Side-chain replacements in a minibinder against a helix-turn-helix protein

The target was a helix-turn-helix protein from Mycolicibacterium, possibly one domain of it. Its sequence: MVRVPLSPEQIRAGQRLGALIRTARAGRAPDEIARAAGISPETLRKIEVGRMPSPSFGTVVGLCEALGLPLQQAVEVWRGDGDEQIAI

The starting design, a 90-residue minibinder: PSKEEVKELVKELLEELDESGGKYEDEVIEALKEIFEEFVKSAEEVASFLTELGYKHKYAVDEDDDGRPIAVLLIKLPRVGWINVQYLLQ

Here is the predicted structure of the unmutated complex.
């Protein structure tokens, strides 16, 4: 099966999500967070550095729960929505 | 350049990015990385600049794949939303 490459916007969204997870985890052991989220530490690292920019929803929920991070914040960061509309 | 001059340059870059609606996001982020890597090594100092400028942000110190220390920054701009800036610490 041939997959369509991710758009630059999708890659950037995944990189933002990974950065959010890194900042929320900072100071805590990666192995503990990965275990609590039900993923391997290797998978957590890939997500954090943006090498897995579109993790499954279940993985994102599990990470948010393990980190005490509101799921809505992950959504906001993924979408990259500003508070103000850009004029046309 | 003084800390005040660096902070002003950062402010101008972020405002230009936000006003353009993200049109040159990659170029502006690369310029910010170069400024931080050259003139501001401390992630805490960059976070202080962002606080003084009124930007919501998150940061951490982490390592790249080669074990080199990096700063990981998320900055929320009023119009374009969150941007991701990462740069090497020495």
């Amino acid at each position: 099966m041939v997959r369509v490459p991710l758009s630059p916007e999708q890659i950037r969204a995944g990189q933002r999500l990974g950065a959010l997870i890194r900042t929320a985890r900072a100071g805590r052991a990666p192995d503990e967070i990965a275990r609590a989220a039900g993923i391997s530490p290797e998978t957590l690292r890939k997500i954090e550095v943006g090498r897995m920019p579109s993790p499954s929803f279940g993985t994102v929920v599990g990470l948010c729960e393990a980190l005490g991070l509101p799921l809505q914040q992950a959504v906001e960061v993924w979408r990259g929505d500003g508070d103000e509309q850009i004029a046309i | 350049p003084s800390k005040e001059e660096v902070k002003e340059l950062v402010k101008e870059l972020l405002e230009e990015l936000d006003e353009s609606g993200g049109k040159y996001e990659d170029e502006v982020i690369e310029a910010l990385k170069e400024i931080f890597e050259e003139f501001v090594k401390s992630a805490e100092e960059v976070a202080s600049f962002l606080t003084e400028l009124g930007y919501k942000h998150k940061y951490a110190v982490d390592e790249d794949d080669d074990g080199r220390p990096i700063a990981v920054l998320l900055i929320k701009l009023p119009r374009v939303g969150w941007i991701n800036v990462q740069y090497l610490l020495q």

The site ran along the target helix bearing Arg16, Ala19, Leu20, Arg22, Thr23 and Arg25, and extended to Glu76, Val77 and the stretch from Gly80 to Glu84. The binder met it mainly with three strands and their loops. Every structure and binding outcome here came from computation rather than experiment.

Round one put arginine in place of the binder's Gly21, lysine in place of Pro69 and glutamate in place of Leu88. The combination was predicted to enhance affinity and became the working design. Gly21 had only grazed the target's Ile86, and none of the new side chains held a steady contact. Elsewhere, the binder's Asp62, Val72 and Trp82 gained packing on the target's Ala26, Thr23 and Gly80 respectively, while its Lys58 and Gln86 each lost a contact. No single replacement could be credited.

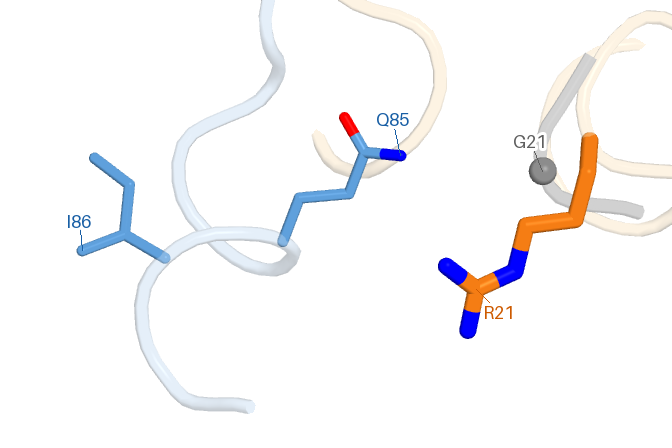
Arginine in place of Gly21 near the target's Gln85 and Ile86, with the old side chain gray, the new one orange and target residues blue. These views use one predicted model apiece and draw its polar contacts as dashes; the text goes by what most predictions agree on, which may be fewer bonds.

Round two put glutamine in place of the binder's Lys58, glutamate in place of Pro78 and serine in place of Trp82. The predicted verdict was a greatly impaired binder, with no reliable pose. Lys58 had packed on the target's Leu20 and hydrogen-bonded to Gln73, Pro78 had paired its backbone with the target's Asp83 and Glu84, and Trp82 had covered Glu76, Val77 and Gly80. Losing the large ring was a plausible cause, but all three had changed together.

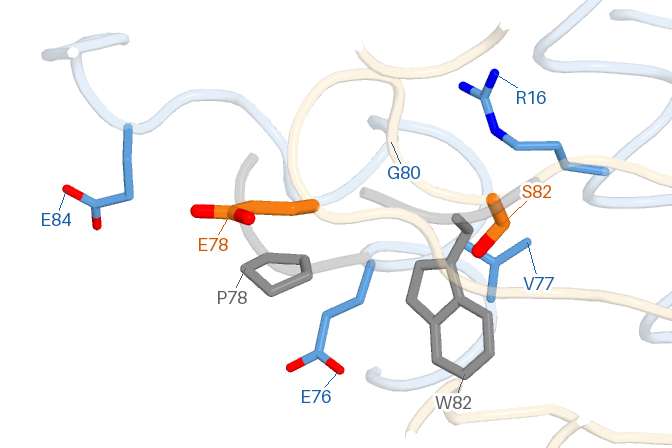
Serine in place of Trp82 and glutamate in place of Pro78, with the target's Arg16, Glu76, Val77, Gly80 and Glu84.

Round three, glutamate in place of the binder's Asp26, was probably neutral by the model's estimate and was not kept. Neither acid, in the binder's second helix, touched the target steadily.

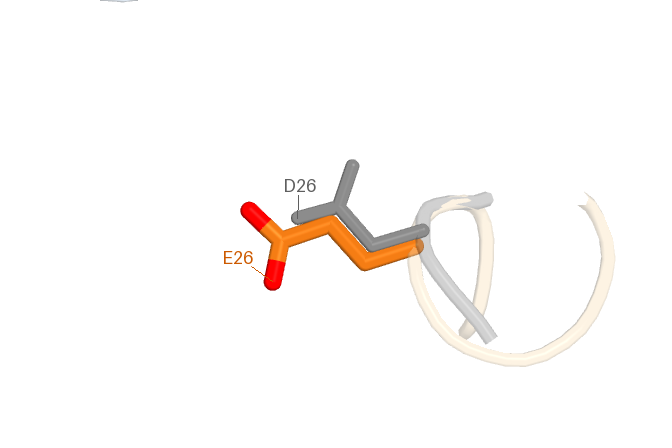
Glutamate in place of Asp26, with no target residue near enough to draw.

In round four, aspartate in place of the binder's Leu74 was expected to weaken the complex greatly, and no dependable pose emerged. From the second strand, leucine had rested on the target's Arg16, Ala19 and Leu20. Burying a carboxylate on that largely nonpolar patch would presumably cost its hydration with little in return.

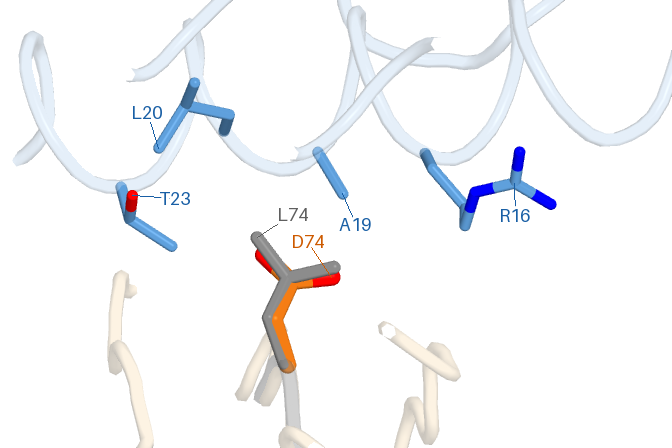
Aspartate in place of Leu74, overlaid on the earlier pose with the target's Arg16, Ala19, Leu20 and Thr23.

Round five put methionine in place of the same Leu74 and, set against the working design, gave a weaker predicted binder. Methionine kept leucine's partners and also reached the target's Val77, while the binder's Trp82 lost its packing on Gly80. Hydrophobicity alone was apparently not enough, and leucine's branched shape may have fitted better.

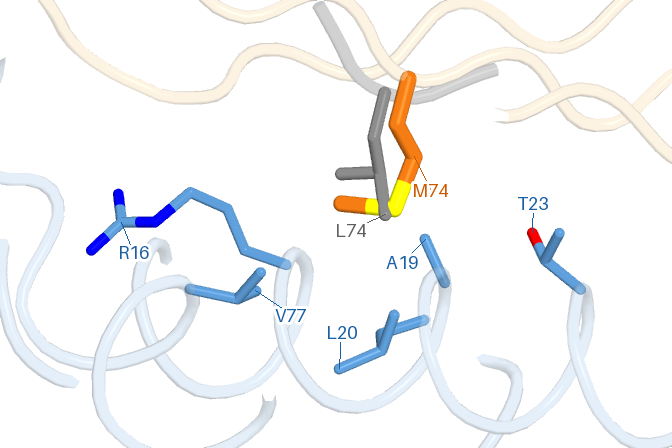
Methionine in place of Leu74, with the target's Arg16, Ala19, Leu20, Thr23 and Val77.

In round six, aspartate in place of the binder's Glu63 was computed to be affinity-neutral and was set aside. This first-strand residue hydrogen-bonded to the target's Arg22 through its backbone both before and after, so side-chain length probably mattered little.

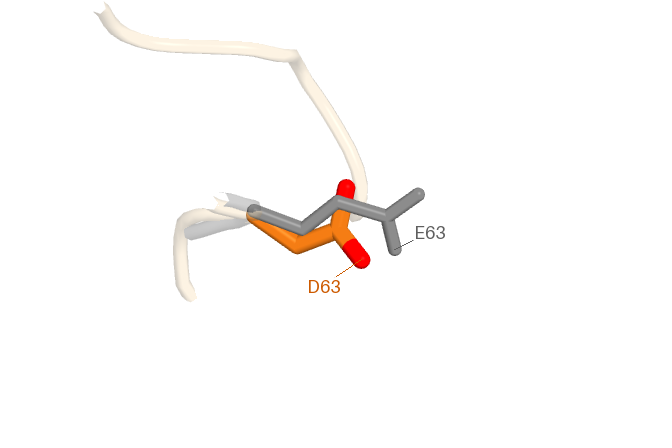
Aspartate in place of Glu63, with no target residue within drawing range.

Round seven put phenylalanine in place of the binder's Leu74. The model's verdict was a severely impaired binder that it could not place with confidence. The rigid ring was probably too bulky for the space leucine filled against the target's Ala19 and Leu20. With aspartate and methionine, this suggested a position sensitive to both polarity and shape.

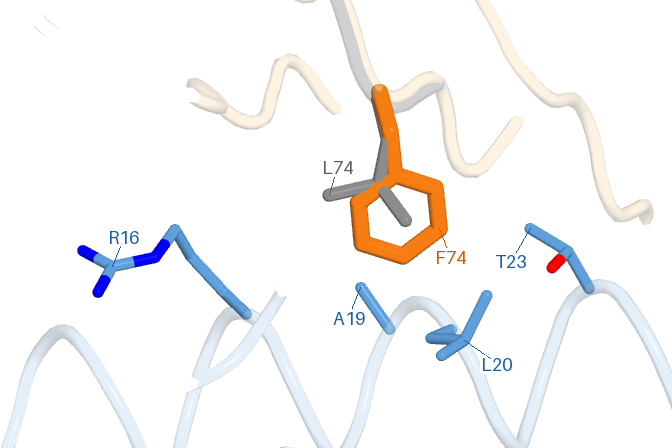
Phenylalanine in place of Leu74, overlaid on the earlier pose with the target's Arg16, Ala19, Leu20 and Thr23.

Round eight combined methionine in place of the binder's Val61 with aspartate in place of Glu63, and the prediction was a probably worse binder. Valine had brushed the target's Ala26, whereas methionine made no lasting contact, and packing on the target's Ala26 and Gly80 was lost elsewhere. Asp63 kept its backbone bond and had been neutral alone, so suspicion fell on methionine, which suits a strand less well than valine.

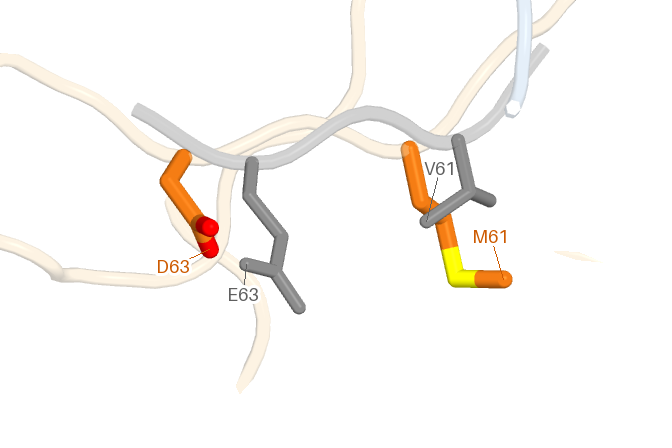
Methionine in place of Val61 and aspartate in place of Glu63, with no target residue close enough to show.

In round nine, tryptophan in place of the binder's Asp62 and serine in place of Val72 were expected to weaken the complex substantially. Asp62, on the first strand, had formed salt bridges with the target's Arg22 and Arg25, whereas tryptophan only packed on Val49. Val72, on the second strand, had covered the target's Ala19, Arg22 and Thr23, whereas serine scarcely reached Ala19. Charge pairing and packing went together, so their shares could not be separated.

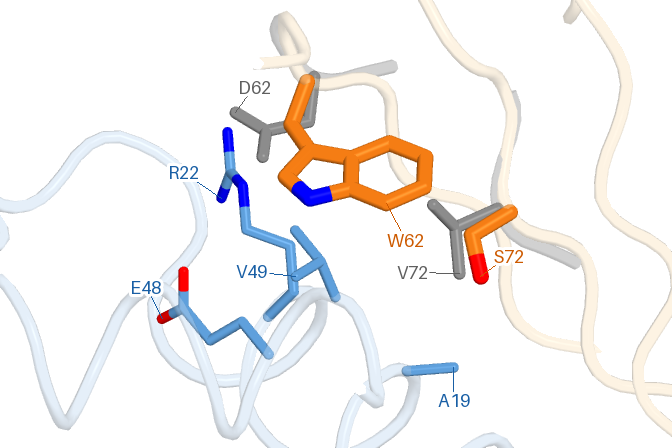
Tryptophan in place of Asp62 and serine in place of Val72, the old binder overlaid on the new pose, with the target's Ala19, Arg22, Glu48 and Val49.

Round ten put tyrosine in place of the binder's Val72 and methionine in place of Pro78. Relative to the working design, this was modelled as a weaker binder. The pose shifted, and tyrosine kept the target's Ala19 and Arg22 but traded Thr23 for Val49. Methionine lost proline's backbone bonds to the target's Asp83 and Glu84 and merely skimmed Gly82. Either the added bulk or a looser loop could have been responsible.

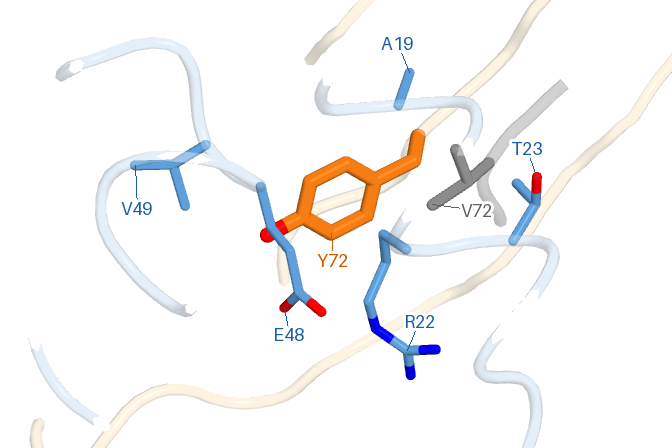
Tyrosine in place of Val72, with the target's Ala19, Arg22, Thr23, Glu48 and Val49.

In round eleven, glycine in place of the binder's Arg21 was predicted to be affinity-neutral, and arginine stayed. Neither held a steady target contact from this loop. The reversal suggested that the gain in round one had not depended on arginine.

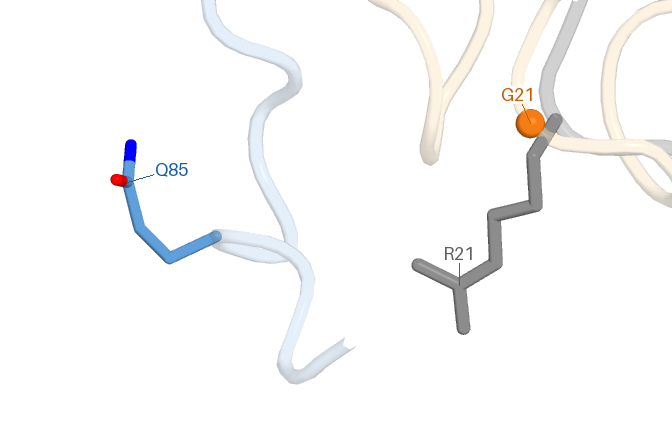
Glycine in place of Arg21, near the target's Gln85.

Round twelve put phenylalanine in place of the binder's Asp62, and the computed verdict was a badly impaired binder. The ring packed on the target's Arg22 and Val49, but the salt bridges to Arg22 and Arg25 were gone, as they had been with tryptophan. Those bridges apparently outweighed any repulsion from the target's nearby Glu48, although the ring's bulk may also have hurt.

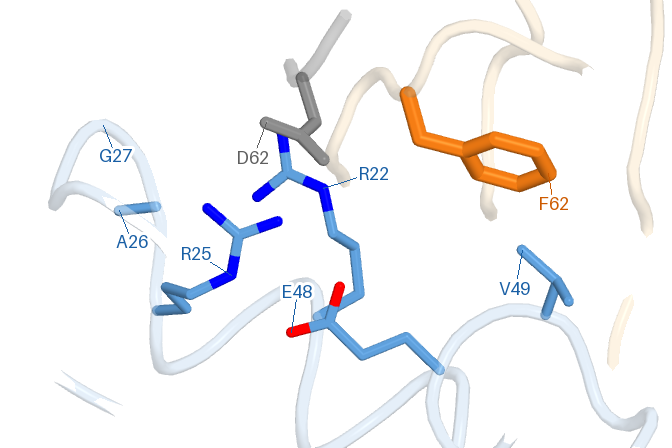
Phenylalanine in place of Asp62, with the target's Arg22, Arg25, Ala26, Gly27, Glu48 and Val49.

Round thirteen paired asparagine in place of the binder's Ala60 with histidine in place of Trp82. By prediction this was probably a far worse binder, without a trustworthy pose. Alanine had sat against the target's Thr23, perhaps leaving no room for an amide. Histidine offered less nonpolar surface than tryptophan for the target's Glu76, Val77 and Gly80. Again, Trp82 had not been changed alone.

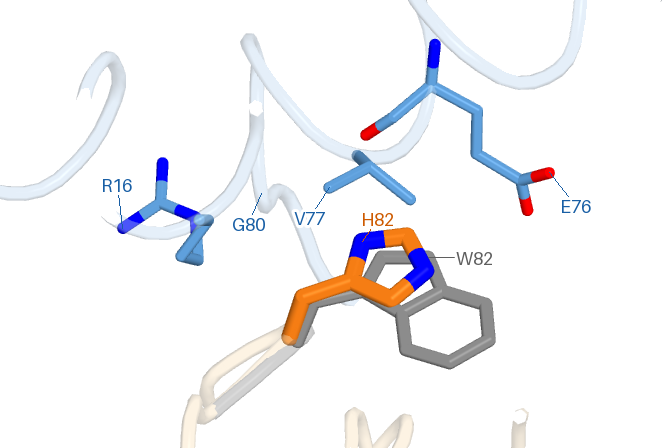
Histidine in place of Trp82, overlaid on the earlier pose with the target's Arg16, Glu76, Val77 and Gly80.

In round fourteen, phenylalanine in place of the binder's Asn84 was expected to leave the complex about as stable, and it was not adopted. From the third strand, asparagine had only lightly touched the target's Gln15 and Ala19, whereas the ring packed on both and on Arg16. The binder's Leu74 lost Arg16, and salt bridges to the target's Arg12 appeared elsewhere. The added contacts brought no clear predicted benefit.

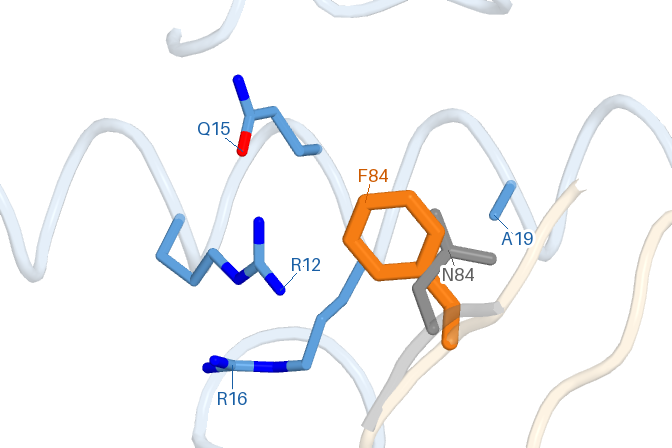
Phenylalanine in place of Asn84, with the target's Arg12, Gln15, Arg16 and Ala19.

Round fifteen put leucine in place of the binder's Lys56 and valine in place of Gly81. Against the working design, this was a much weaker predicted binder, and its pose was uncertain. Leucine could not replace lysine's salt bridge to the target's Glu76. Glycine had lain lightly against the target's Gly80, Asp81 and Gly82, where valine might have crowded the contact or strained the binder's loop. Either could have explained the result.

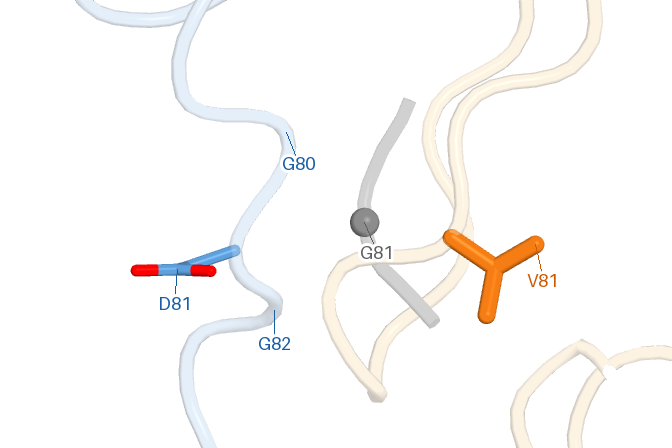
Valine in place of Gly81, overlaid on the earlier pose with the target's Gly80, Asp81 and Gly82.

In round sixteen, glutamate in place of the binder's Asp26 and arginine in place of Lys56 were computed to enhance affinity, and both entered the working design. Glu26 still made no steady contact and had been neutral alone, which pointed to arginine. It kept the salt bridge to the target's Glu76, and its guanidinium may have engaged that carboxylate better. The contacts themselves showed no gain, and those with the target's Leu20 and Asp83 thinned elsewhere.

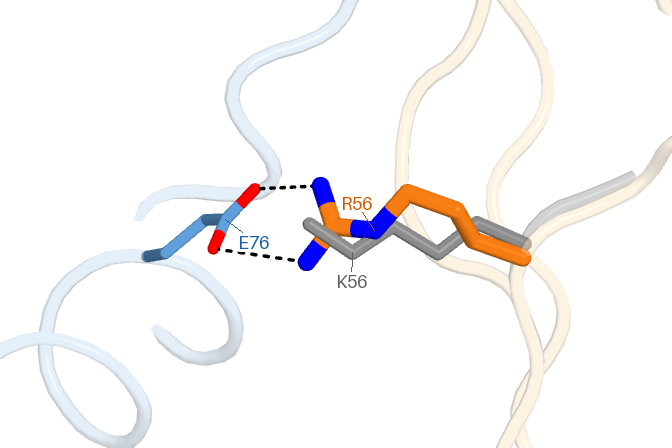
Arginine in place of Lys56, with the target's Glu76.

Round seventeen put phenylalanine in place of the binder's Leu74 and asparagine in place of Arg79. The predicted verdict was a heavily impaired binder with no settled pose. Arg79, in a loop, had made a backbone bond to the target's Asp83 and a salt bridge to Glu84. Since phenylalanine alone had already upset the pose, presumably by crowding leucine's patch, little could be learned about asparagine.

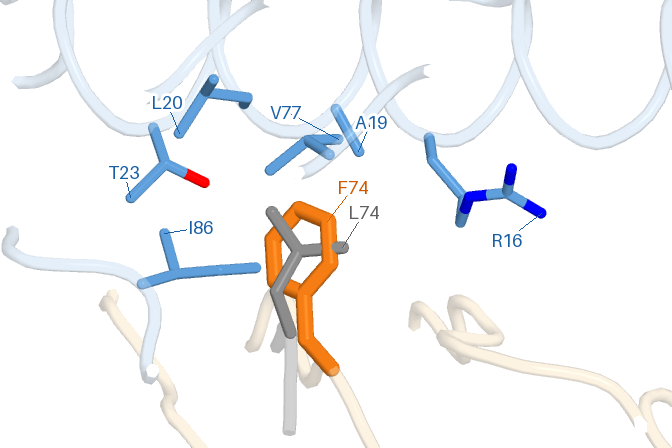
Phenylalanine in place of Leu74, with the target's Arg16, Ala19, Leu20, Thr23, Val77 and Ile86.

Round eighteen, valine in place of the binder's Asn84, gave what the model judged a probably better binder, and it was kept. Valine packed on the target's Arg16 and Ala19, where asparagine had made only glancing contact with the helix. The binder's Lys58 regained the target's Leu20, while Leu74 gave up Arg16. Since phenylalanine had reached the same residues without benefit, valine's compact shape and preference for strands may have made the difference.

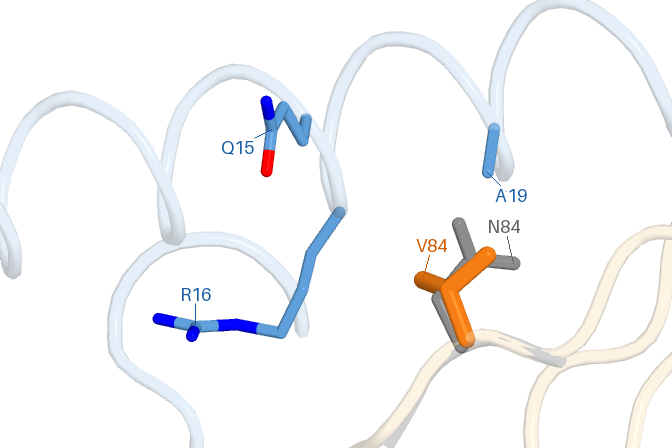
Valine in place of Asn84, with the target's Gln15, Arg16 and Ala19.

That design was the best overall, predicted to bind far better than the start, with a confidently modelled interface. It carried Arg21, Glu26, Arg56, Lys69, Val84 and Glu88, and in this model Arg21 formed a salt bridge with the target's Glu84. Its sequence: PSKEEVKELVKELLEELDESRGKYEEEVIEALKEIFEEFVKSAEEVASFLTELGYRHKYAVDEDDDGRKIAVLLIKLPRVGWIVVQYELQ

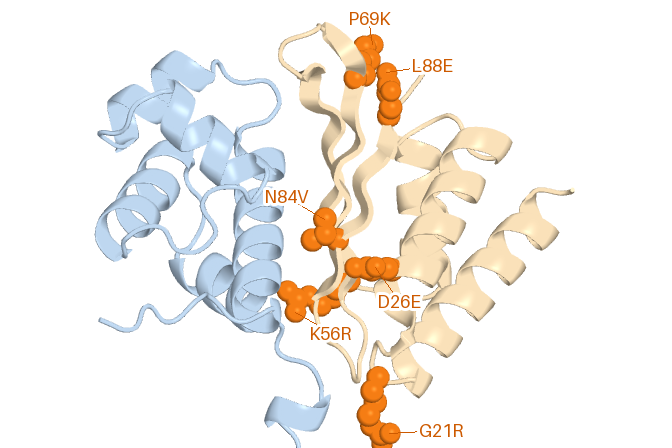
The final complex, with the target pale blue, the binder pale orange and side chains that differ from the start as orange spheres.

Against the target's helix from Arg16 to Thr23, the predictions favored compact nonpolar side chains on the binder's strands: leucine at 74 and valine at 84, alongside the retained Ala60 and Val72. Around that patch they favored complementary charge, with the binder's Asp62 facing Arg22 and Arg25, and its Arg56 facing Glu76. They also supported keeping the binder's Lys58 on Leu20 and Gln73, Trp82 over Val77 and Gly80, and the loop containing Pro78, Arg79 and Gly81, although these were only ever changed in combination. The clearest things to avoid were an aromatic ring at binder position 62 or 74, and an acid or even methionine at 74. In these models, fit and charge pairing counted for more than extra contact.